# Editing a minibinder against an HTH hxlR-type domain-containing protein

Target sequence: MRENLGIATNILSDRLARLVQAGVFRKTPYGSGDRFEYRFTEMGLDLYKPMLVMMAWGDRWLANGKPPMRLRHKKCGNDFSAVVVCSECKKPISAKDTDYKLRYPFDL

Starting binder: SKAVNEGISALAELVKQAGKVYDVFKESVRKGDSLEEAGAKVAAALLPMIKIVYPLLPLIVRLYKIAADNPDEPLDVDPNN

Structure prediction before any mutation:
Amino acid sequence: MRENLGIATNILSDRLARLVQAGVFRKTPYGSGDRFEYRFTEMGLDLYKPMLVMMAWGDRWLANGKPPMRLRHKKCGNDFSAVVVCSECKKPISAKDTDYKLRYPFDL
Amino acid sequence: SKAVNEGISALAELVKQAGKVYDVFKESVRKGDSLEEAGAKVAAALLPMIKIVYPLLPLIVRLYKIAADNPDEPLDVDPNN
């Protein structure tokens, strides 16, 4: 019985370890034993935003007109998709409307 | 819970795939590629990553909703519940 659970526990443990190592979860002791609790970090919660951008792109280009999920914004009541805007003027951006300079030498 | 465990597996896969794209960038820099060549290699790596991750996104969204609905509770990672 425990052999099959042990294999499943190892797979889940590997997934949790990856998320902790990446800083997406934090792991804290539970009680006095060898058990742990897992919670999102602030960094891990913020990963939701790039995920929404990936979803918007995939819904447009990969879904073949059949996106699998609708998202509703609770505050305004509308179905929505993520858009990317300038932090300063709030207007949409595209690659041709941007330029860059390195803040530091690109020297590794 | 099953929903939490599935979401964790999907999120771990997203993180793994993002790491692979970042590794492409690091290897390109280590080899001395120009910024333009490194950017092209990263762009080429992004498409396979998104194709792997996109079908997993509903499971991940569900995990984030569970966390948002229970902000003071740890995730229920018990494989038997």

Nothing here was measured: all structures and effects on binding are a model's predictions.

## V61->P

Is binder edit V61->P predicted to be deleterious to binding?

Result: No, it is neutral. In the binder's second helix, V61 rests against target M69; proline keeps that contact and adds M51 and L71. Proline can strain a helix, perhaps offsetting the extra packing. The starting design remains the template, the best design so far and the base for the next variant.

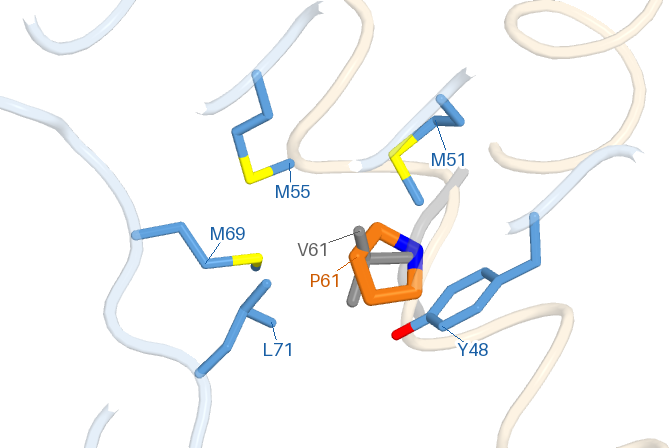
V61->P near target M51, M69 and L71, with the old side chain gray, the new one orange and target residues blue. Each close-up shows one of several predicted models, with close polar atoms joined by dashes; the description keeps to bonds found in a majority of the models.

## I60->F + P74->V

With I60->F + P74->V, would you expect a stronger or weaker binder?

Result: Weaker, by prediction. Binder position 60, in the second helix, meets target M51 with either side chain. Loop residue P74 lies against target E37 and R39, whereas valine only grazes Y38 and R39. A looser loop or a crowded phenylalanine could be responsible. Neither edit is kept.

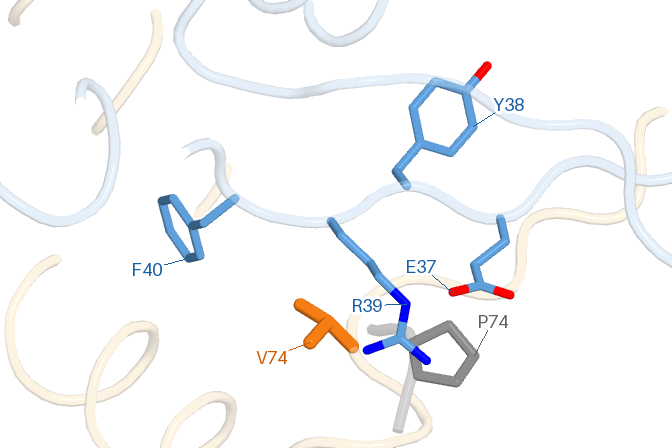
P74->V beside target E37, Y38 and R39.

## K41->P + Y64->F

If we swap in K41->P + Y64->F, is the binder predicted to hold the target differently?

Result: Yes, it loses hold. Phenylalanine keeps binder Y64's packing on target F40, L45 and Y48 and adds L47, but lacks the hydroxyl that bonds to the G44 backbone. Binder position 41 makes no lasting contact either way, though proline could distort the second helix. Either edit may be the cause, and both are dropped.

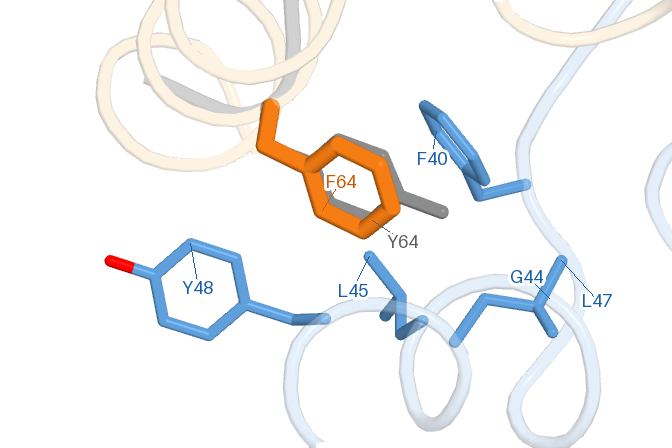
Y64->F among target F40, G44, L45 and Y48.

## S9->D

Does S9->D leave predicted binding better or worse than the template's?

Result: Neither; it looks about equal. S9, in the binder's first helix, skims target R15. Aspartate only brushes L12 and R15, forming no salt bridge despite its opposite charge to the arginine. The template keeps serine.

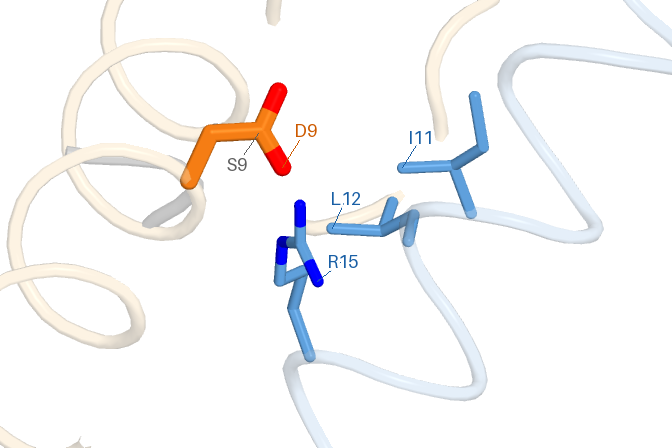
S9->D near target L12 and R15.

## V29->K

Does V29->K compromise predicted binding relative to the template?

Result: No, it is an improvement. V29, in the binder's first helix, packs against target F106 and L108, while lysine just grazes F106. Elsewhere, binder A38 gains contact with target F106, and binder V53 with target M54. The helices may settle differently, but lysine's own contacts do not explain the gain. This variant becomes the template.

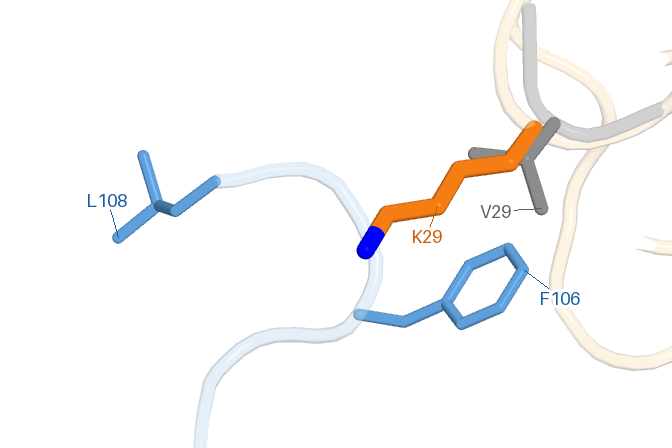
V29->K beside target F106 and L108.

## D78->Y

Briefly: D78->Y and predicted binding?

Result: No real effect. D78, on the binder's strand, has no stable partner. Tyrosine leans on target R35 and hydrogen-bonds to the F36 backbone, yet these additions bring no clear advantage. The template is unchanged.

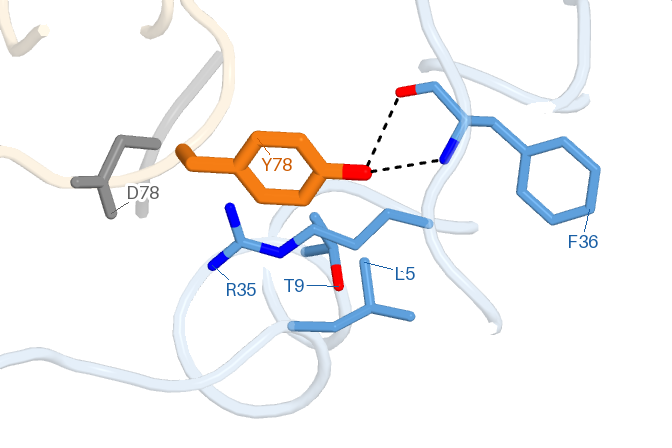
D78->Y near target R35 and F36.

## I8->Y + A12->M

Is I8->Y + A12->M expected to be deleterious to binding?

Result: Yes, the model finds it deleterious. Both edits enlarge side chains in the binder's first helix. Tyrosine adds target L12, R15 and L19 to isoleucine's L16 and F25; methionine adds target R18 to alanine's R15 and L19. However, binder V15 loses target L19 and binder K16 stops packing on target R18, suggesting that the bulk props the helix away. Both edits are discarded.

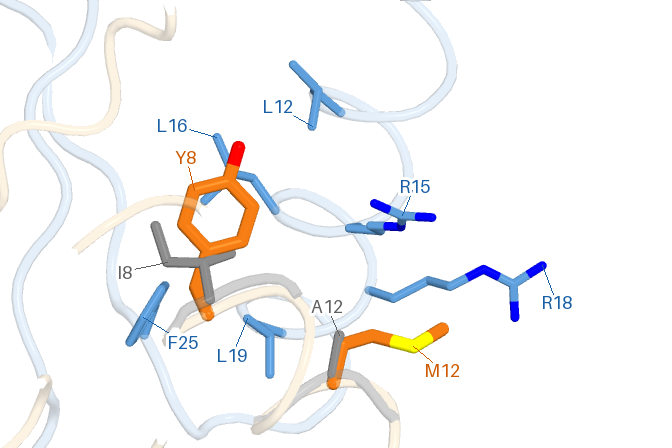
I8->Y + A12->M against target L12, R15, L16, R18, L19 and F25.

## D76->Y + D78->Y

With D76->Y + D78->Y, would you call the modelled binder stronger or weaker?

Result: Stronger, in the model. Neither aspartate on the binder's strand has a steady contact. Y76 now covers target L12, L16 and Y38, while Y78 lies against T9, S13 and L16. Their backbones hydrogen-bond to target Y38 and F36 respectively, extending the strand pairing, and binder V77 moves from target L16 and Y38 to Y30 and R35.

Rings plausibly suit this leucine-rich surface better than charges do. Since D78->Y alone is neutral, the gain seems to need D76->Y, either by itself or in partnership. Both edits enter the template.

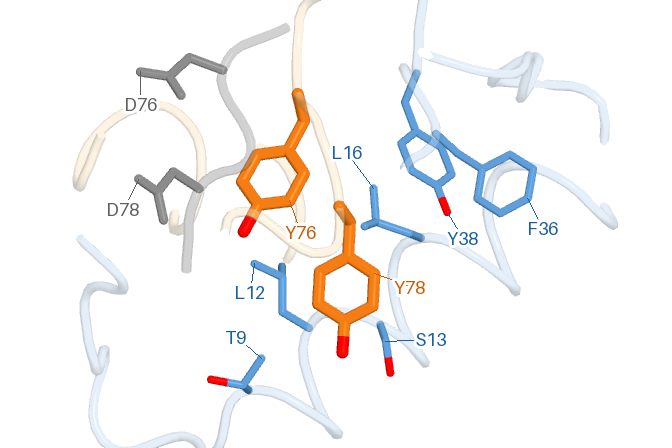
D76->Y + D78->Y near target T9, L12, S13, L16, F36 and Y38, with the old binder laid onto the new pose.

## I50->V

If we swap in I50->V, does the predicted hold on the target change?

Result: Not really; it is much as before. I50, in the binder's second helix, rests on target W57. The shorter valine keeps W57 and also meets target M54, so either branched hydrophobic residue appears adequate. The template retains isoleucine.

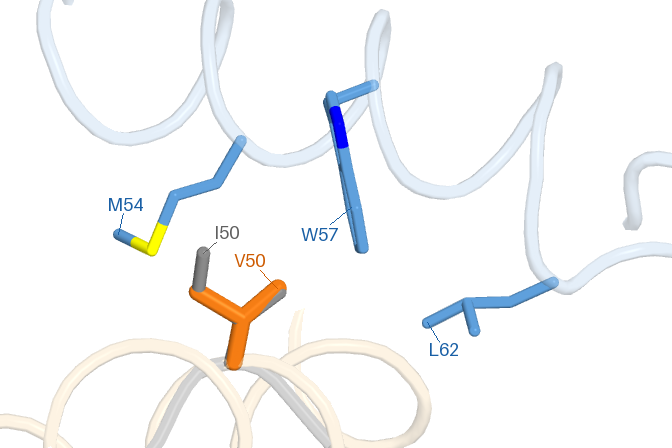
I50->V beside target M54 and W57.

## L35->F + Y54->R

Does L35->F + Y54->R leave the binder better or worse at binding, as modelled?

Result: Far worse. Both positions lie in the binder's second helix. Phenylalanine keeps L35's contacts with target Y100 and F106 and adds L102. Binder Y54 packs on target M55, G58, D59 and L62 and hydrogen-bonds to D59. Arginine makes a salt bridge with D59, bonds to the G58 backbone and reaches A63, but loses M55.

The charge pair may be a poor substitute for a well-seated ring, although the edits' effects cannot be separated. Neither is kept.

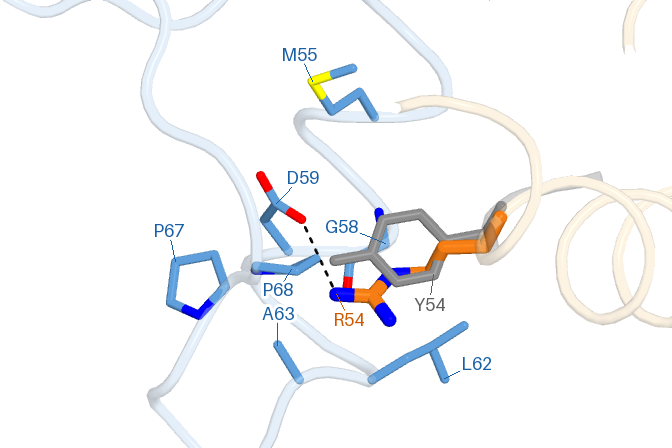
Y54->R among target M55, G58, D59, L62 and A63.

## L11->F + L35->N

Does L11->F + L35->N compromise computed binding?

Result: No, it matches the template. In the binder's first helix, L11 touches target L19, F25 and F40; phenylalanine gives up F25 but reaches V24, L47 and M51. At binder position 35, the polar asparagine keeps target F106 and loses Y100. A gain and a loss may cancel, or both may be minor. The template stands.

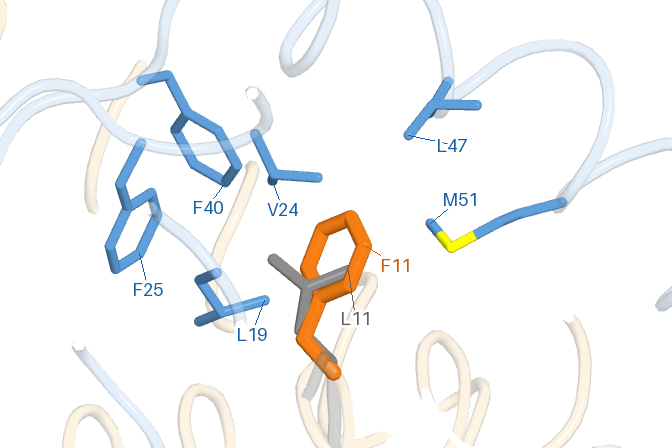
L11->F among target L19, V24, F25, F40, L47 and M51.

## A40->R

Briefly: A40->R and modelled binding?

Result: It improves it. Neither residue at this position in the binder's second helix steadily touches the target. Elsewhere, binder K29 and P58 lose target L108 and P68 respectively, so contacts do not account for the gain. An effect on the binder's own fold or charge is possible. This variant becomes the template.

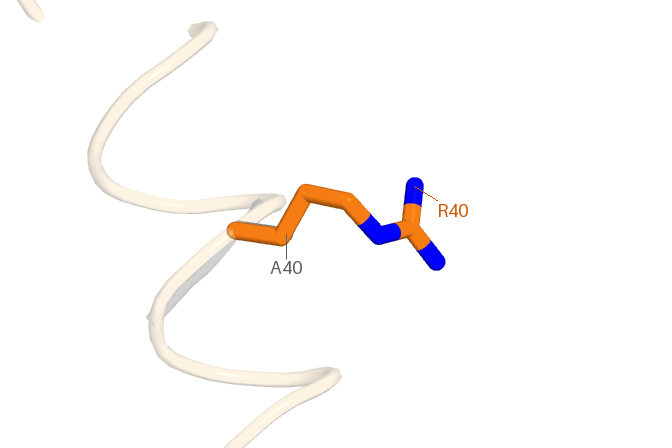
A40->R, with no target residue close enough to be drawn.

## I60->V + Y76->F

Is I60->V + Y76->F predicted to harm binding?

Result: No, it is neutral. Binder V60 still meets target M51. Like the tyrosine, binder F76 covers target L12, L16 and Y38 and pairs with the Y38 backbone, suggesting that the ring matters more than its hydroxyl. Neither edit is carried forward.

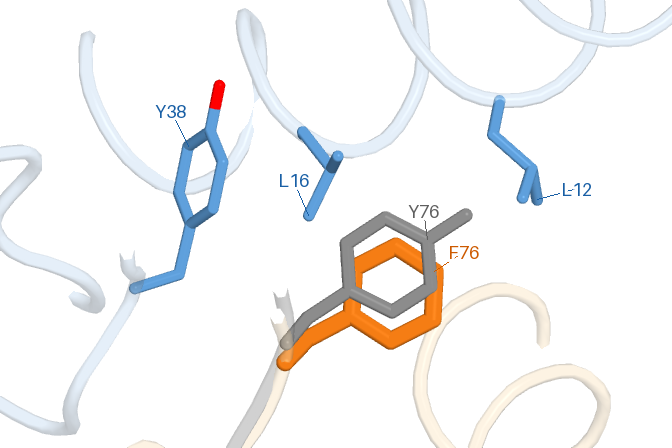
Y76->F against target L12, L16 and Y38.

## I50->V with R40 present

If I50->V is made on the current template, is the predicted binder stronger or weaker?

Result: Neither; it is comparable. Valine again keeps target W57 and adds target M54, supporting the idea that isoleucine's extra carbon is dispensable. The template stays as it is.

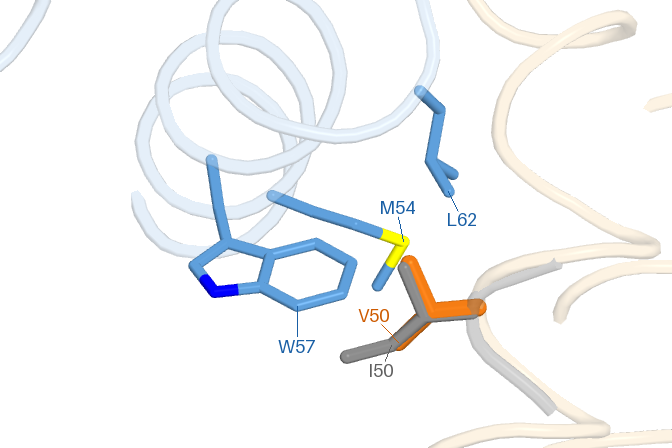
I50->V near target M54 and W57.

## K65->R

If we swap in K65->R, should the binder hold on any differently?

Result: Not really, the model says. K65, in the binder's second helix, sits near the positive target K74. Arginine is also positive, so any repulsion presumably persists. Lysine stays.

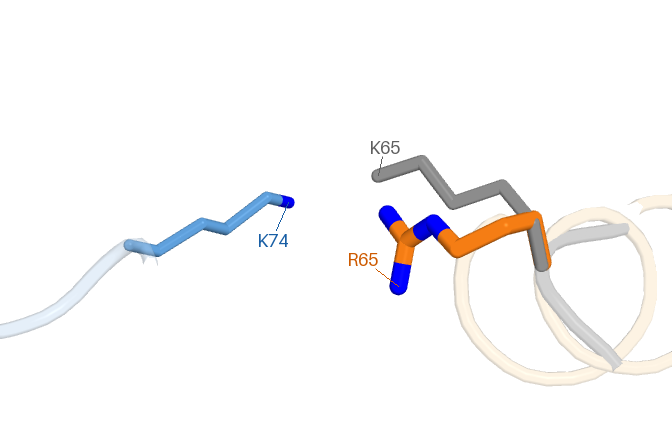
K65->R near target K74.

## Y54->I

Does Y54->I leave predicted binding better or worse than the template's?

Result: Worse. Isoleucine keeps target G58 and L62 and gains W57, but loses tyrosine's packing on M55 and D59 and its hydrogen bond to D59. Nearby binder residues L47, M49 and K51 lose contacts too. As with arginine, both the ring and the M55 contact are gone, suggesting that this site wants aromatic packing along with a polar tip. Tyrosine stays.

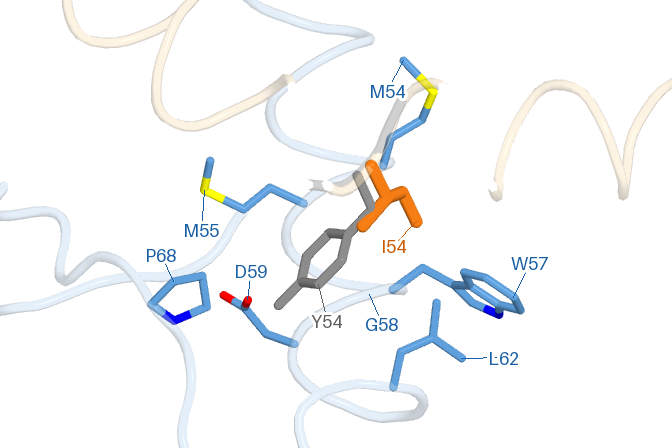
Y54->I among target M55, W57, G58, D59 and L62.

## K16->E

Is K16->E expected to compromise binding?

Result: No, it matches the template. K16, in the binder's first helix, lies against the like-charged target R18, and glutamate turns this into a salt bridge. Meanwhile binder S9 loses a hydrogen bond to target R15. That trade, or competition from water, may explain the tie. The edit is not kept.

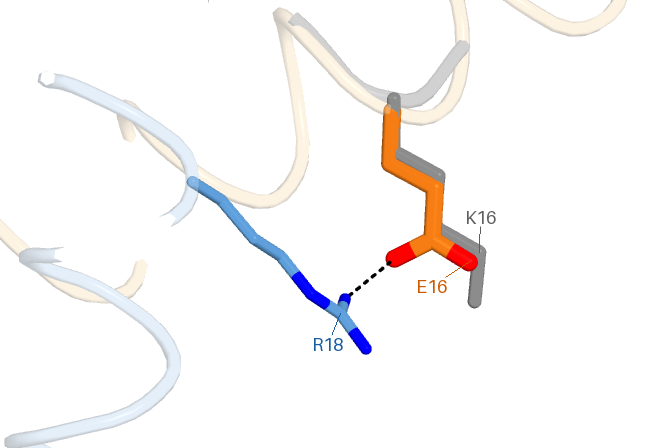
K16->E beside target R18.

## D72->E

Briefly: D72->E and computed binding?

Result: No real effect. This binder loop residue hydrogen-bonds to target R39 through its backbone both before and after, so side-chain length probably matters little. The template keeps aspartate.

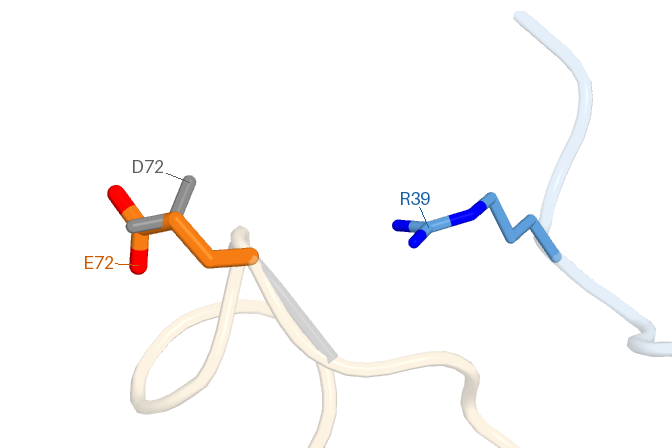
D72->E near target R39.

## The final design

The best design carries V29->K + A40->R + D76->Y + D78->Y. It is predicted to bind far better than the starting design, and its interface is modelled with confidence.

Final binder: SKAVNEGISALAELVKQAGKVYDVFKESKRKGDSLEEAGRKVAAALLPMIKIVYPLLPLIVRLYKIAADNPDEPLYVYPNN

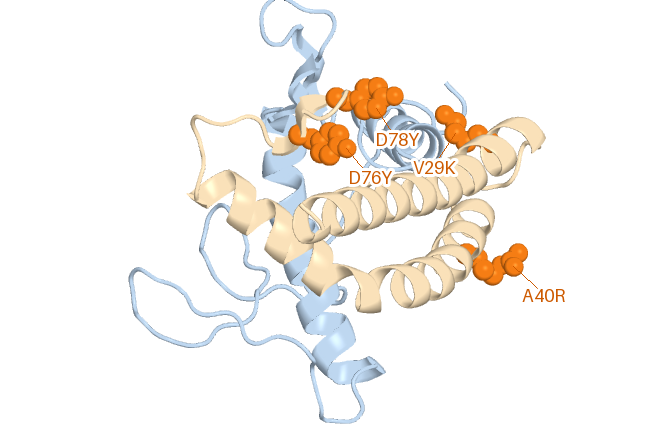
The final complex, with the target pale blue, the binder pale orange and side chains that differ from the start as orange spheres.

## What this target wants

The predictions favor a broad hydrophobic interface secured by hydrogen bonds. In the first helix, binder I8, L11, A12 and V15 cover the surface around target L16, L19 and F25; avoid enlarging positions 8 and 12 together.

In the second helix, the predictions favor keeping tyrosine at binder position 54, against target M55 and D59. Binder L57, I60, V61 and Y64 cover the patch around target F40, Y48 and M51, while position 50 accepts isoleucine or valine against target W57. Binder Y64 and loop residue P74 are prudent to keep, though each was replaced only alongside another edit.

On the binder's strand, the predictions favor backbone pairing with target F36 and Y38, and aromatic residues over the aspartate pair at 76 and 78. Either tyrosine or phenylalanine appears to serve at 76.

Binder K29 and R40 are also favored, for reasons the contacts leave unclear. Offering negative charges to target R15 or R18 brings no predicted gain, and extra contacts alone are a poor guide to improvement.